# A nanobody against ribosomal protein uL23

A tyrosine on a helix near the start of the target chain is the landmark of this site, with several binder side chains gathered around its ring. The target is large ribosomal subunit protein uL23 from Mycoplasmatota, and the binder is a nanobody with binding loops CDR1, CDR2 and CDR3. Every structure and outcome here comes from computation, with nothing measured in the laboratory.

Target sequence: MAKVVDAKYYDLLRTPIITENSMQLVESANRYTFKVPKTANKVEIKKAVEAVFGVEVIKVNTITVLPKYKKVGKYAGLKPGYKKAIVQLKEGQKIPAFAV

Starting nanobody: QVQLQESGGGLVQPGGSLRLSCAASGTVSNMLMMGWYRQAPGKERELVASIVTPDRTVYAESVEGRFTISRDNVKNTLYLQMNSLKPEDTAMYYCRDQIYDSWGQGTQVTVSS

Backbone model:
């Protein structure tokens, strides 16, 4: 089923974070982790996840990851910070892309 | 990692059609959270269409009703059928696998009379 989505919402959910720890949260608590812009707030994140995936979000937690200074070969630069969003879905709902 | 190769771009008249293809290879995802983005000169890259779940496909408002995203999981290929093209659709079109944060090199679409 096609759905019109403001591109801002989809782009706000930059990259799912898929690690051993984040997948345990999916299994144990129905919580999904995304990398979002530092400027995103919980209301925006909830709206984006609901609009993009067609689910009901009951809780959002955020963790700010600070920028890190990093040297890569002959270059040194600032690795930009980001925000982790941990989004809990209504019981019985899932995001199948996390079944990797 | 996944490798993405777009094809099908070109020059087309307003009102025309093109079909873009994105062949995925390597460590291929389940073809979910895969989609098309575009970037016009002087503008930020924007979402065009994405398959987010097996039964949920999302479109930017500017292309709804004109573009259709689809996939072939046997061929690991993502498609974008673009109909009723307008000059505003002129851009470099990129395939993205959001799970692996991977992008193709892009294919140019130019809509001009």
């Amino acid at each position: 089923m096609a759905k019109v989505v403001d591109a801002k919402y989809y782009d706000l959910l930059r990259t799912p974070i898929i690690t051993e720890n984040s997948m345990q949260l999916v299994e144990s608590a129905n919580r999904y982790t995304f990398k979002v812009p530092k400027t995103a707030n919980k209301v925006e994140i909830k709206k984006a996840v609901e609009a993009v995936f067609g689910v009901e979000v009951i809780k959002v937690n955020t963790i700010t990851v600070l920028p890190k200074y990093k040297k890569v070969g002959k270059y040194a630069g600032l690795k930009p910070g980001y925000k982790k969003a941990i989004v809990q879905l209504k019981e019985g709902q899932k995001i199948p892309a996390f079944a990797v | 990692q996944v490798q993405l190769q777009e094809s099908g771009g070109g020059l087309v008249q307003p009102g025309g059609s093109l079909r873009l293809s994105c062949a995925a290879s390597g460590t291929v995802s389940n073809m979910l959270m895969m989609g098309w983005y575009r970037q016009a000169p002087g503008k930020e890259r924007e979402l065009v269409a994405s398959i987010v779940t097996p039964d949920r496909t999302v479109y930017a408002e500017s292309v709804e009703g004109r573009f259709t995203i689809s996939r072939d999981n046997v061929k690991n290929t993502l498609y974008l059928q673009m109909n009723s093209l307008k000059p505003e659709d002129t851009a470099m079109y990129y395939c993205r696998d959001q799970i692996y944060d991977s992008w193709g090199q892009g294919t140019q679409v130019t809509v001009s009379s």

Numbering runs sequentially along each chain, without an antibody scheme. That tyrosine is the target's Tyr10. Each variant mutates one binder residue in the best design so far and is compared with that design.

## 1. Position 58

What happens when we change valine 58 to asparagine in CDR2?

Prediction: The variant ranks far lower. Valine rests against the target's Val5 and Tyr10, whereas asparagine yields no reliable model of the complex. A polar amide probably suits this nonpolar patch poorly.

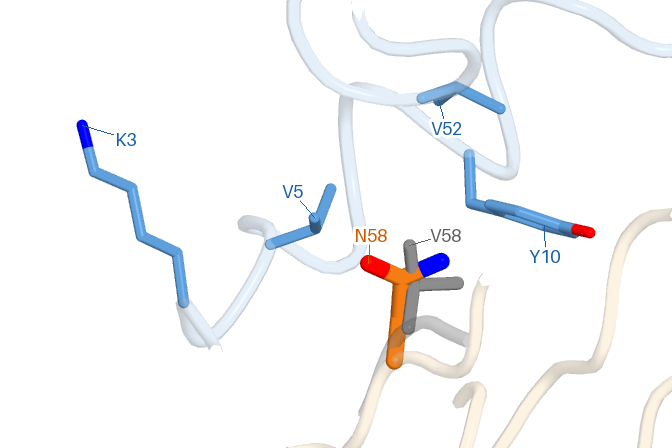
Valine 58 to asparagine near target Val5 and Tyr10, with the old side chain gray, the new one orange and target residues blue. Throughout, dashed lines are the polar contacts of just the one model drawn; some don't hold up in repeat predictions, and the text doesn't count them.

## 2. Position 56

How does arginine 56 to leucine, also in CDR2, fare?

Prediction: Predicted affinity falls sharply. Arginine lies along the target's Lys3, Val52, Phe53 and Gly54, and hydrogen bonds to the backbone of Ala51 and Val52. With leucine, the placement is uncertain. Removing a positive charge near Lys3 looks attractive, but losing arginine's reach and hydrogen bonds apparently costs more.

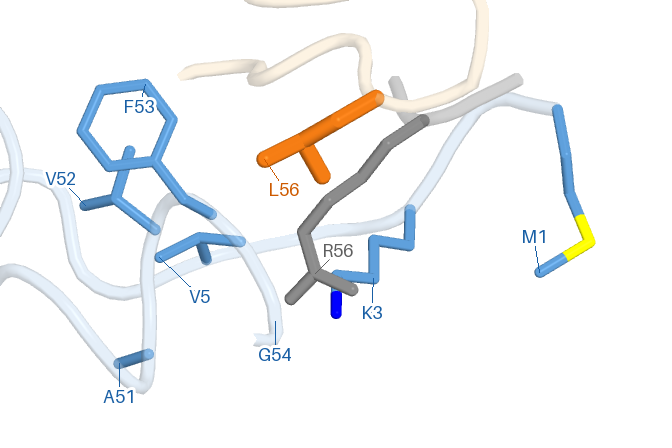
Arginine 56 to leucine near target Lys3, Ala51, Val52 and Phe53.

## 3. Position 50

What follows from serine 50 to arginine in CDR2?

Prediction: The nanobody is predicted to bind much more weakly. Serine touches the target's Tyr10 and hydrogen bonds to it, while the variant finds no convincing arrangement. There may be too little room for a long, charged side chain.

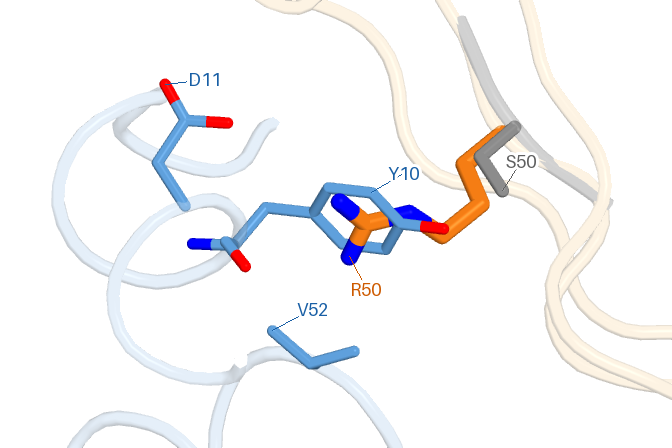
Serine 50 to arginine, laid onto the earlier design's pose, near target Tyr10 and Asp11.

## 4. Position 50

And what about serine 50 to tyrosine?

Prediction: This also ranks far lower, with no trustworthy pose. Tyrosine keeps a hydroxyl but carries it on a bulky ring, which probably cannot reproduce serine's close approach to the target's Tyr10.

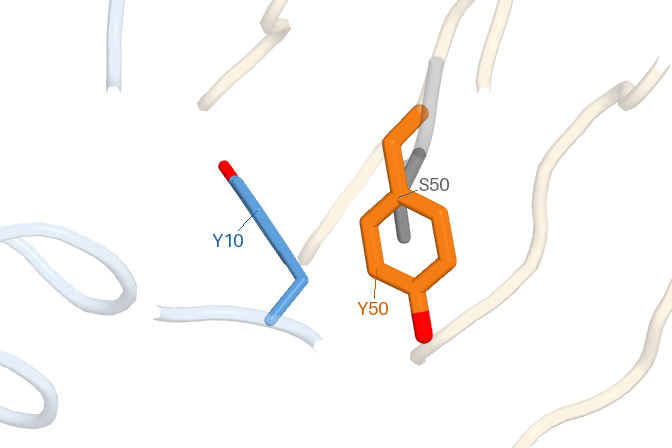
Serine 50 to tyrosine beside target Tyr10.

## 5. Position 52

What does valine 52 to alanine do in CDR2?

Prediction: Predicted affinity falls steeply. The binder's valine packs against the target's own Val52 and Phe53. Alanine leaves the complex poorly defined, perhaps because it is too small to cover these hydrophobic residues.

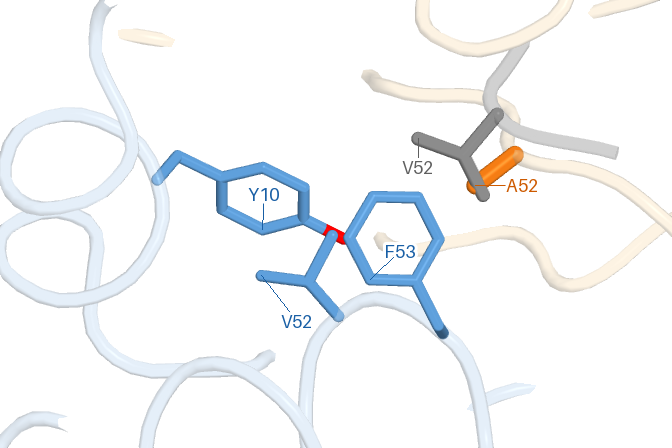
Binder valine 52 to alanine near target Val52 and Phe53.

## 6. Position 52

Where does valine 52 to methionine leave us?

Prediction: The variant is predicted to bind far more weakly, again without a dependable pose. Since both a smaller and a longer nonpolar residue lose, the target's Val52 and Phe53 seem to favor valine's compact, branched shape.

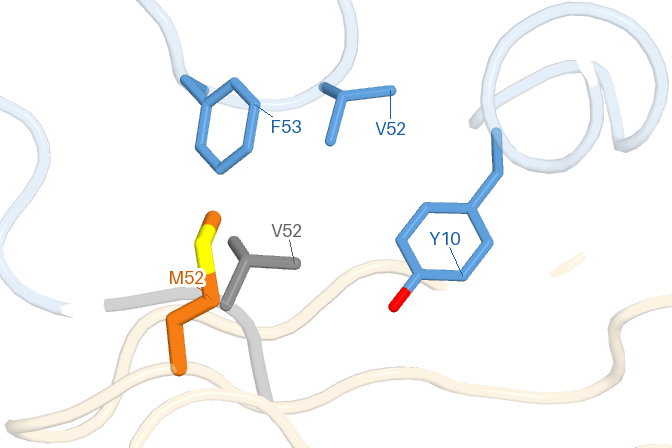
Binder valine 52 to methionine, laid onto the earlier design's pose, near target Val52 and Phe53.

## 7. Position 29

What comes of serine 29 to arginine in CDR1?

Prediction: Predicted affinity rises. Serine makes no lasting contact with the target, whereas arginine hydrogen bonds to the backbone of the target's Ala97 and Ala99. Its length and hydrogen bond donors plausibly let it reach carbonyls near the chain's end. Arg29 is carried forward.

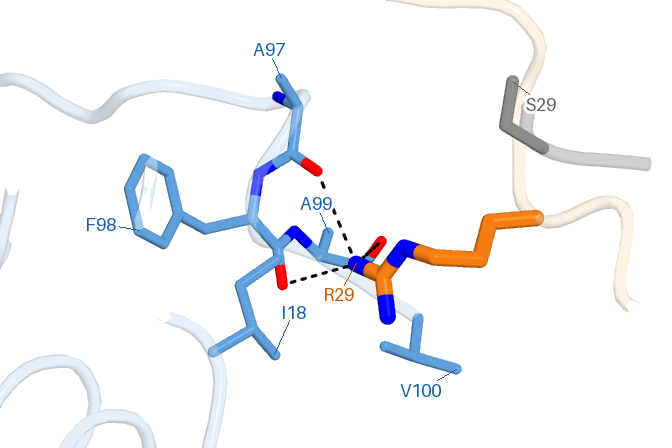
Serine 29 to arginine near target Ala97, Phe98 and Ala99.

## 8. Position 58

How does valine 58 to leucine compare?

Prediction: The ranking is essentially unchanged. Leucine preserves the packing against the target's Val5 and Tyr10 and also reaches its Val52. Elsewhere, binder Asp101 meets target Thr15, but binder Leu32 leaves target Pro96 and the two Val52 residues part. Alongside the asparagine result, this suggests that nonpolar character matters more here than exact size. Valine stays.

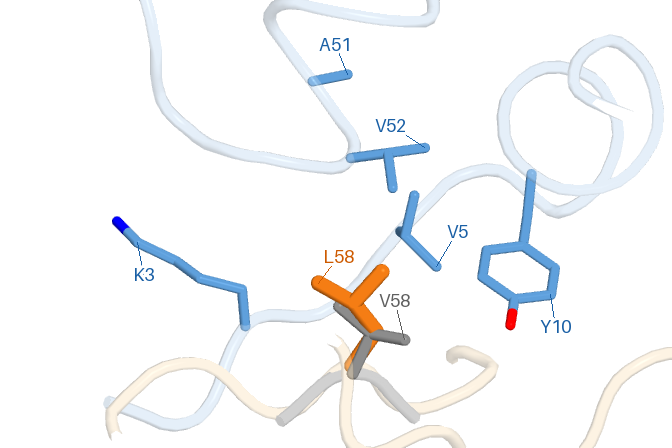
Valine 58 to leucine near target Val5, Tyr10 and Val52.

## 9. Position 56

What should we expect from arginine 56 to glycine?

Prediction: The variant is predicted to bind more weakly. Arginine's hydrogen bonds to the backbone of target Ala51 and Val52 disappear, as does its packing on Val52 and Phe53. Glycine merely grazes the target's Lys3 and Val5, and neighboring CDR2 contacts rearrange. That shift may explain why glycine costs less than leucine, but neither replaces arginine.

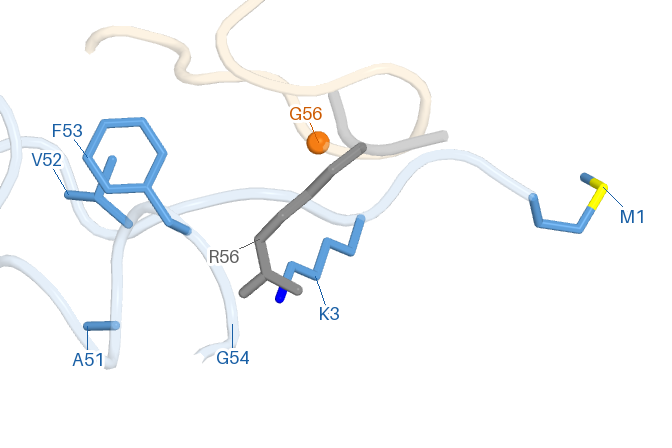
Arginine 56 to glycine near target Lys3, Ala51, Val52 and Phe53.

## 10. Position 59

What is the effect of tyrosine 59 to phenylalanine in CDR2?

Prediction: The nanobody is predicted to bind more tightly. Both residues touch the target's Ala2 and form backbone hydrogen bonds with Lys3 and Val5, so the hydroxyl seems dispensable. Binder Tyr37 also recovers a hydrogen bond to target Asp11 seen in the starting design, though the local contacts do not explain the gain. Phe59 joins Arg29 in the best design so far.

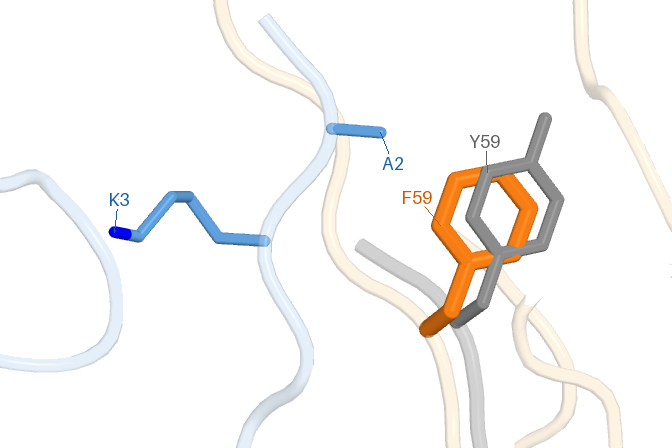
Tyrosine 59 to phenylalanine near target Ala2 and Lys3.

## 11. Position 34

How does the design respond to methionine 34 to alanine in CDR1?

Prediction: It ranks much lower. Neither residue makes steady contact with the target, yet binder Arg29 loses its hydrogen bonds to the backbone of target Ala97 and Ala99, and binder Asn30 loses its bond to that of Pro96. Methionine probably supports CDR1 from within the nanobody.

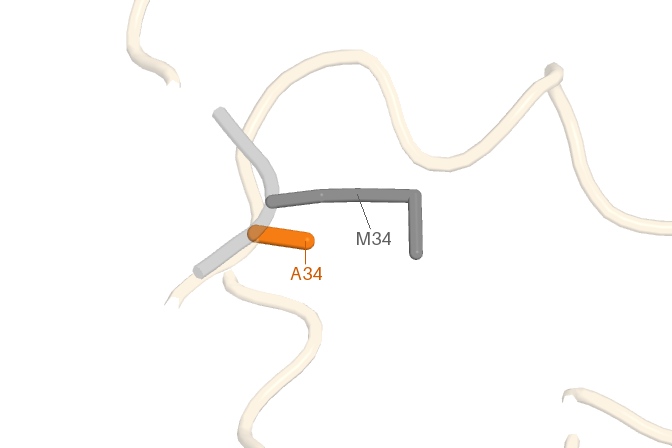
Methionine 34 to alanine, with no target residue close enough to be drawn.

## 12. Position 33

Next door, what does methionine 33 to phenylalanine bring?

Prediction: Predicted affinity falls. Phenylalanine retains methionine's contacts with the target's Pro16, Phe53 and Ala97 and adds Tyr10. However, binder Tyr37 loses hold of target Tyr10 and Asp11, and binder Asn30 releases the Ala97 backbone. Despite new CDR2 contacts, the rigid ring seems to unsettle a fit that flexible methionine allows.

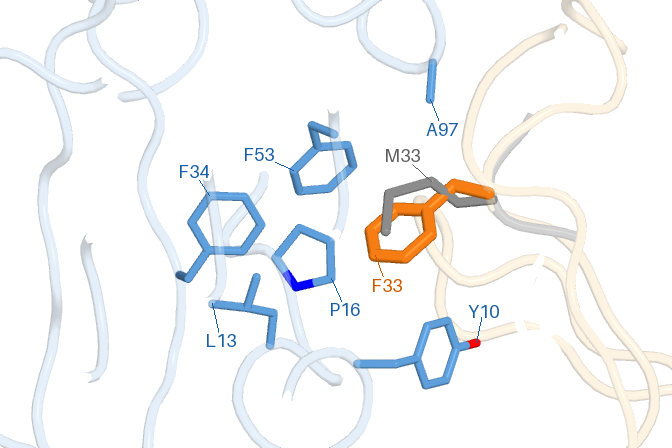
Methionine 33 to phenylalanine near target Tyr10, Pro16, Phe53 and Ala97.

## 13. Position 57

Back in CDR2, what about threonine 57 to isoleucine?

Prediction: This variant ranks lower. Threonine's backbone pairs with the target's Met1 and Lys3, while isoleucine's pairs with Lys3 and Val5, and the new residue touches Ala2. The strand pairing appears to slip, and binder Tyr37 and Asn30 lose the same contacts as in the previous variant. A side chain can thus matter even where the backbone makes the bonds.

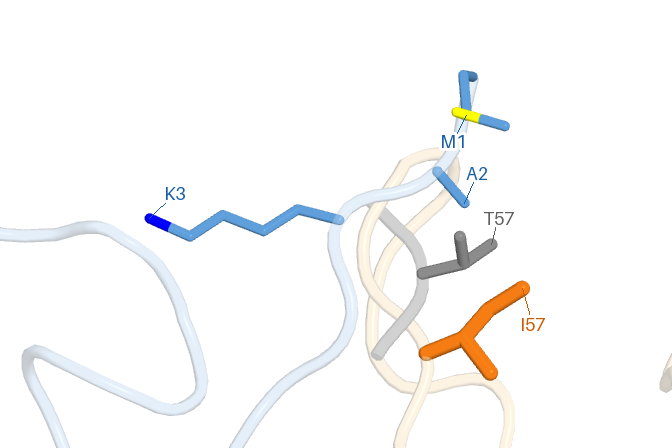
Threonine 57 to isoleucine near target Met1, Ala2 and Lys3.

## 14. Position 99

In CDR3, how does isoleucine 99 to valine turn out?

Prediction: Tighter binding is predicted. Isoleucine contacts the target's Ile18 and Ala97, whereas valine keeps only Ile18. The shorter side chain may ease crowding, but the contacts alone do not account for the improvement. Val99 is kept with Arg29 and Phe59.

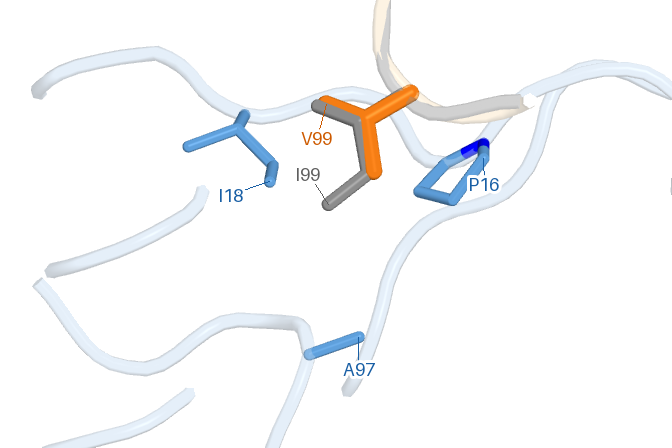
Isoleucine 99 to valine near target Pro16, Ile18 and Ala97.

## 15. Position 50

What happens with serine 50 to asparagine?

Prediction: Predicted affinity falls a long way. Like serine, asparagine touches and hydrogen bonds to the target's Tyr10. Yet binder Tyr37 loses its bond to target Asp11, and binder Asp55 and Thr57 lose their backbone bonds to target Met1. Every replacement tried here is larger than serine, which suggests that space is the constraint.

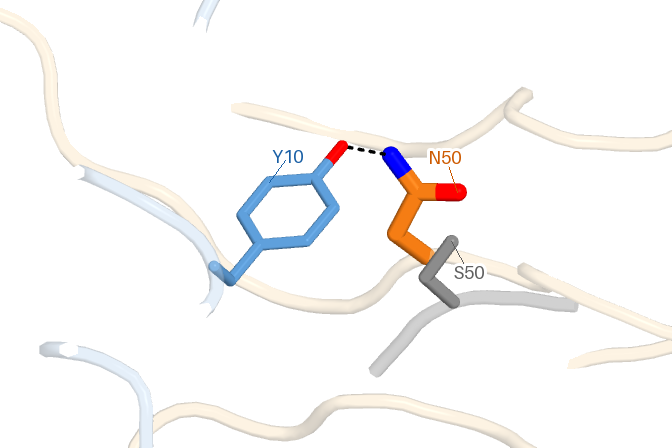
Serine 50 to asparagine beside target Tyr10.

## 16. Position 98

What does glutamine 98 to leucine do in CDR3?

Prediction: The variant is predicted to bind far more weakly. Glutamine packs against the target's Tyr10 and Arg14 and hydrogen bonds to Tyr10 and the backbone of Leu13 and Arg14. Leucine touches Tyr10 and Pro16 but has no amide to make those bonds, which likely explains the loss. Binder Asn30 and Leu32 also let go of target Pro96.

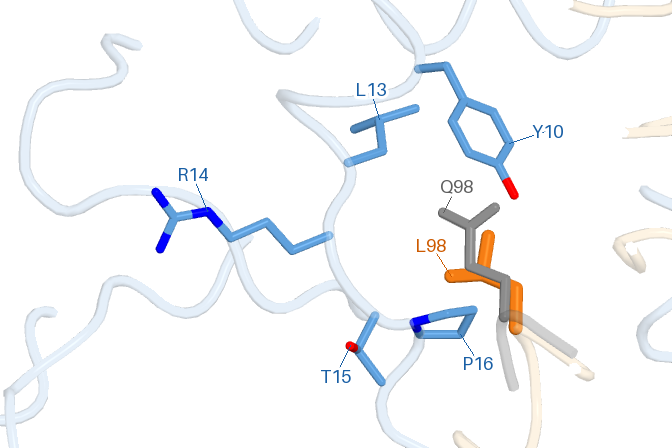
Glutamine 98 to leucine near target Tyr10, Leu13, Arg14 and Pro16.

## What this target wants

The best design overall is variant 14, combining serine 29 to arginine, tyrosine 59 to phenylalanine and isoleucine 99 to valine. It ranks far higher than the start, and its interface is modelled with confidence.

Final nanobody: QVQLQESGGGLVQPGGSLRLSCAASGTVRNMLMMGWYRQAPGKERELVASIVTPDRTVFAESVEGRFTISRDNVKNTLYLQMNSLKPEDTAMYYCRDQVYDSWGQGTQVTVSS

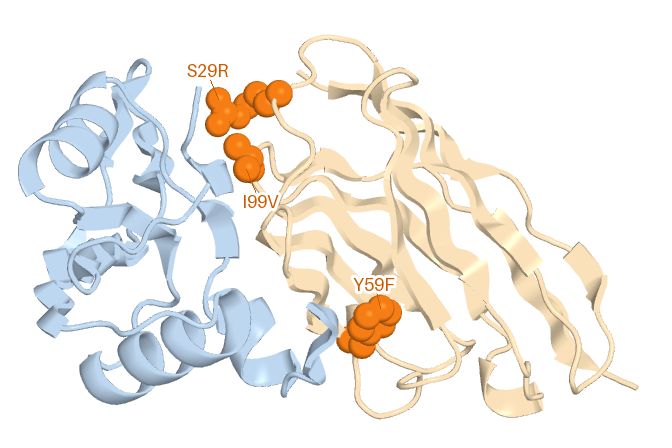
The final complex, with the target pale blue, the binder pale orange and side chains that differ from the start as orange spheres.

Around the target's Tyr10, the predictions favor a small serine at binder position 50, a hydrogen bonding glutamine at 98 and a nonpolar valine or leucine at 58, with framework Tyr37 and Leu47 also against the ring. Near the target's Phe53, they favor flexible methionine at 33, compact valine at 52 and arginine at 56 to reach the nearby backbone.

Along the target's first strand, the preferred binder residues are Thr57 and Phe59, which pair through their backbones. Near its other end, binder Arg29 and Asn30 supply hydrogen bonds, apparently supported by Met34, while a short Val99 meets target Ile18.

The predictions argue against enlarging binder position 50, resizing 52, putting a polar amide at 58, adding bulk at 33 or 57, hollowing out 34, or giving up the hydrogen bonding side chains at 56 and 98.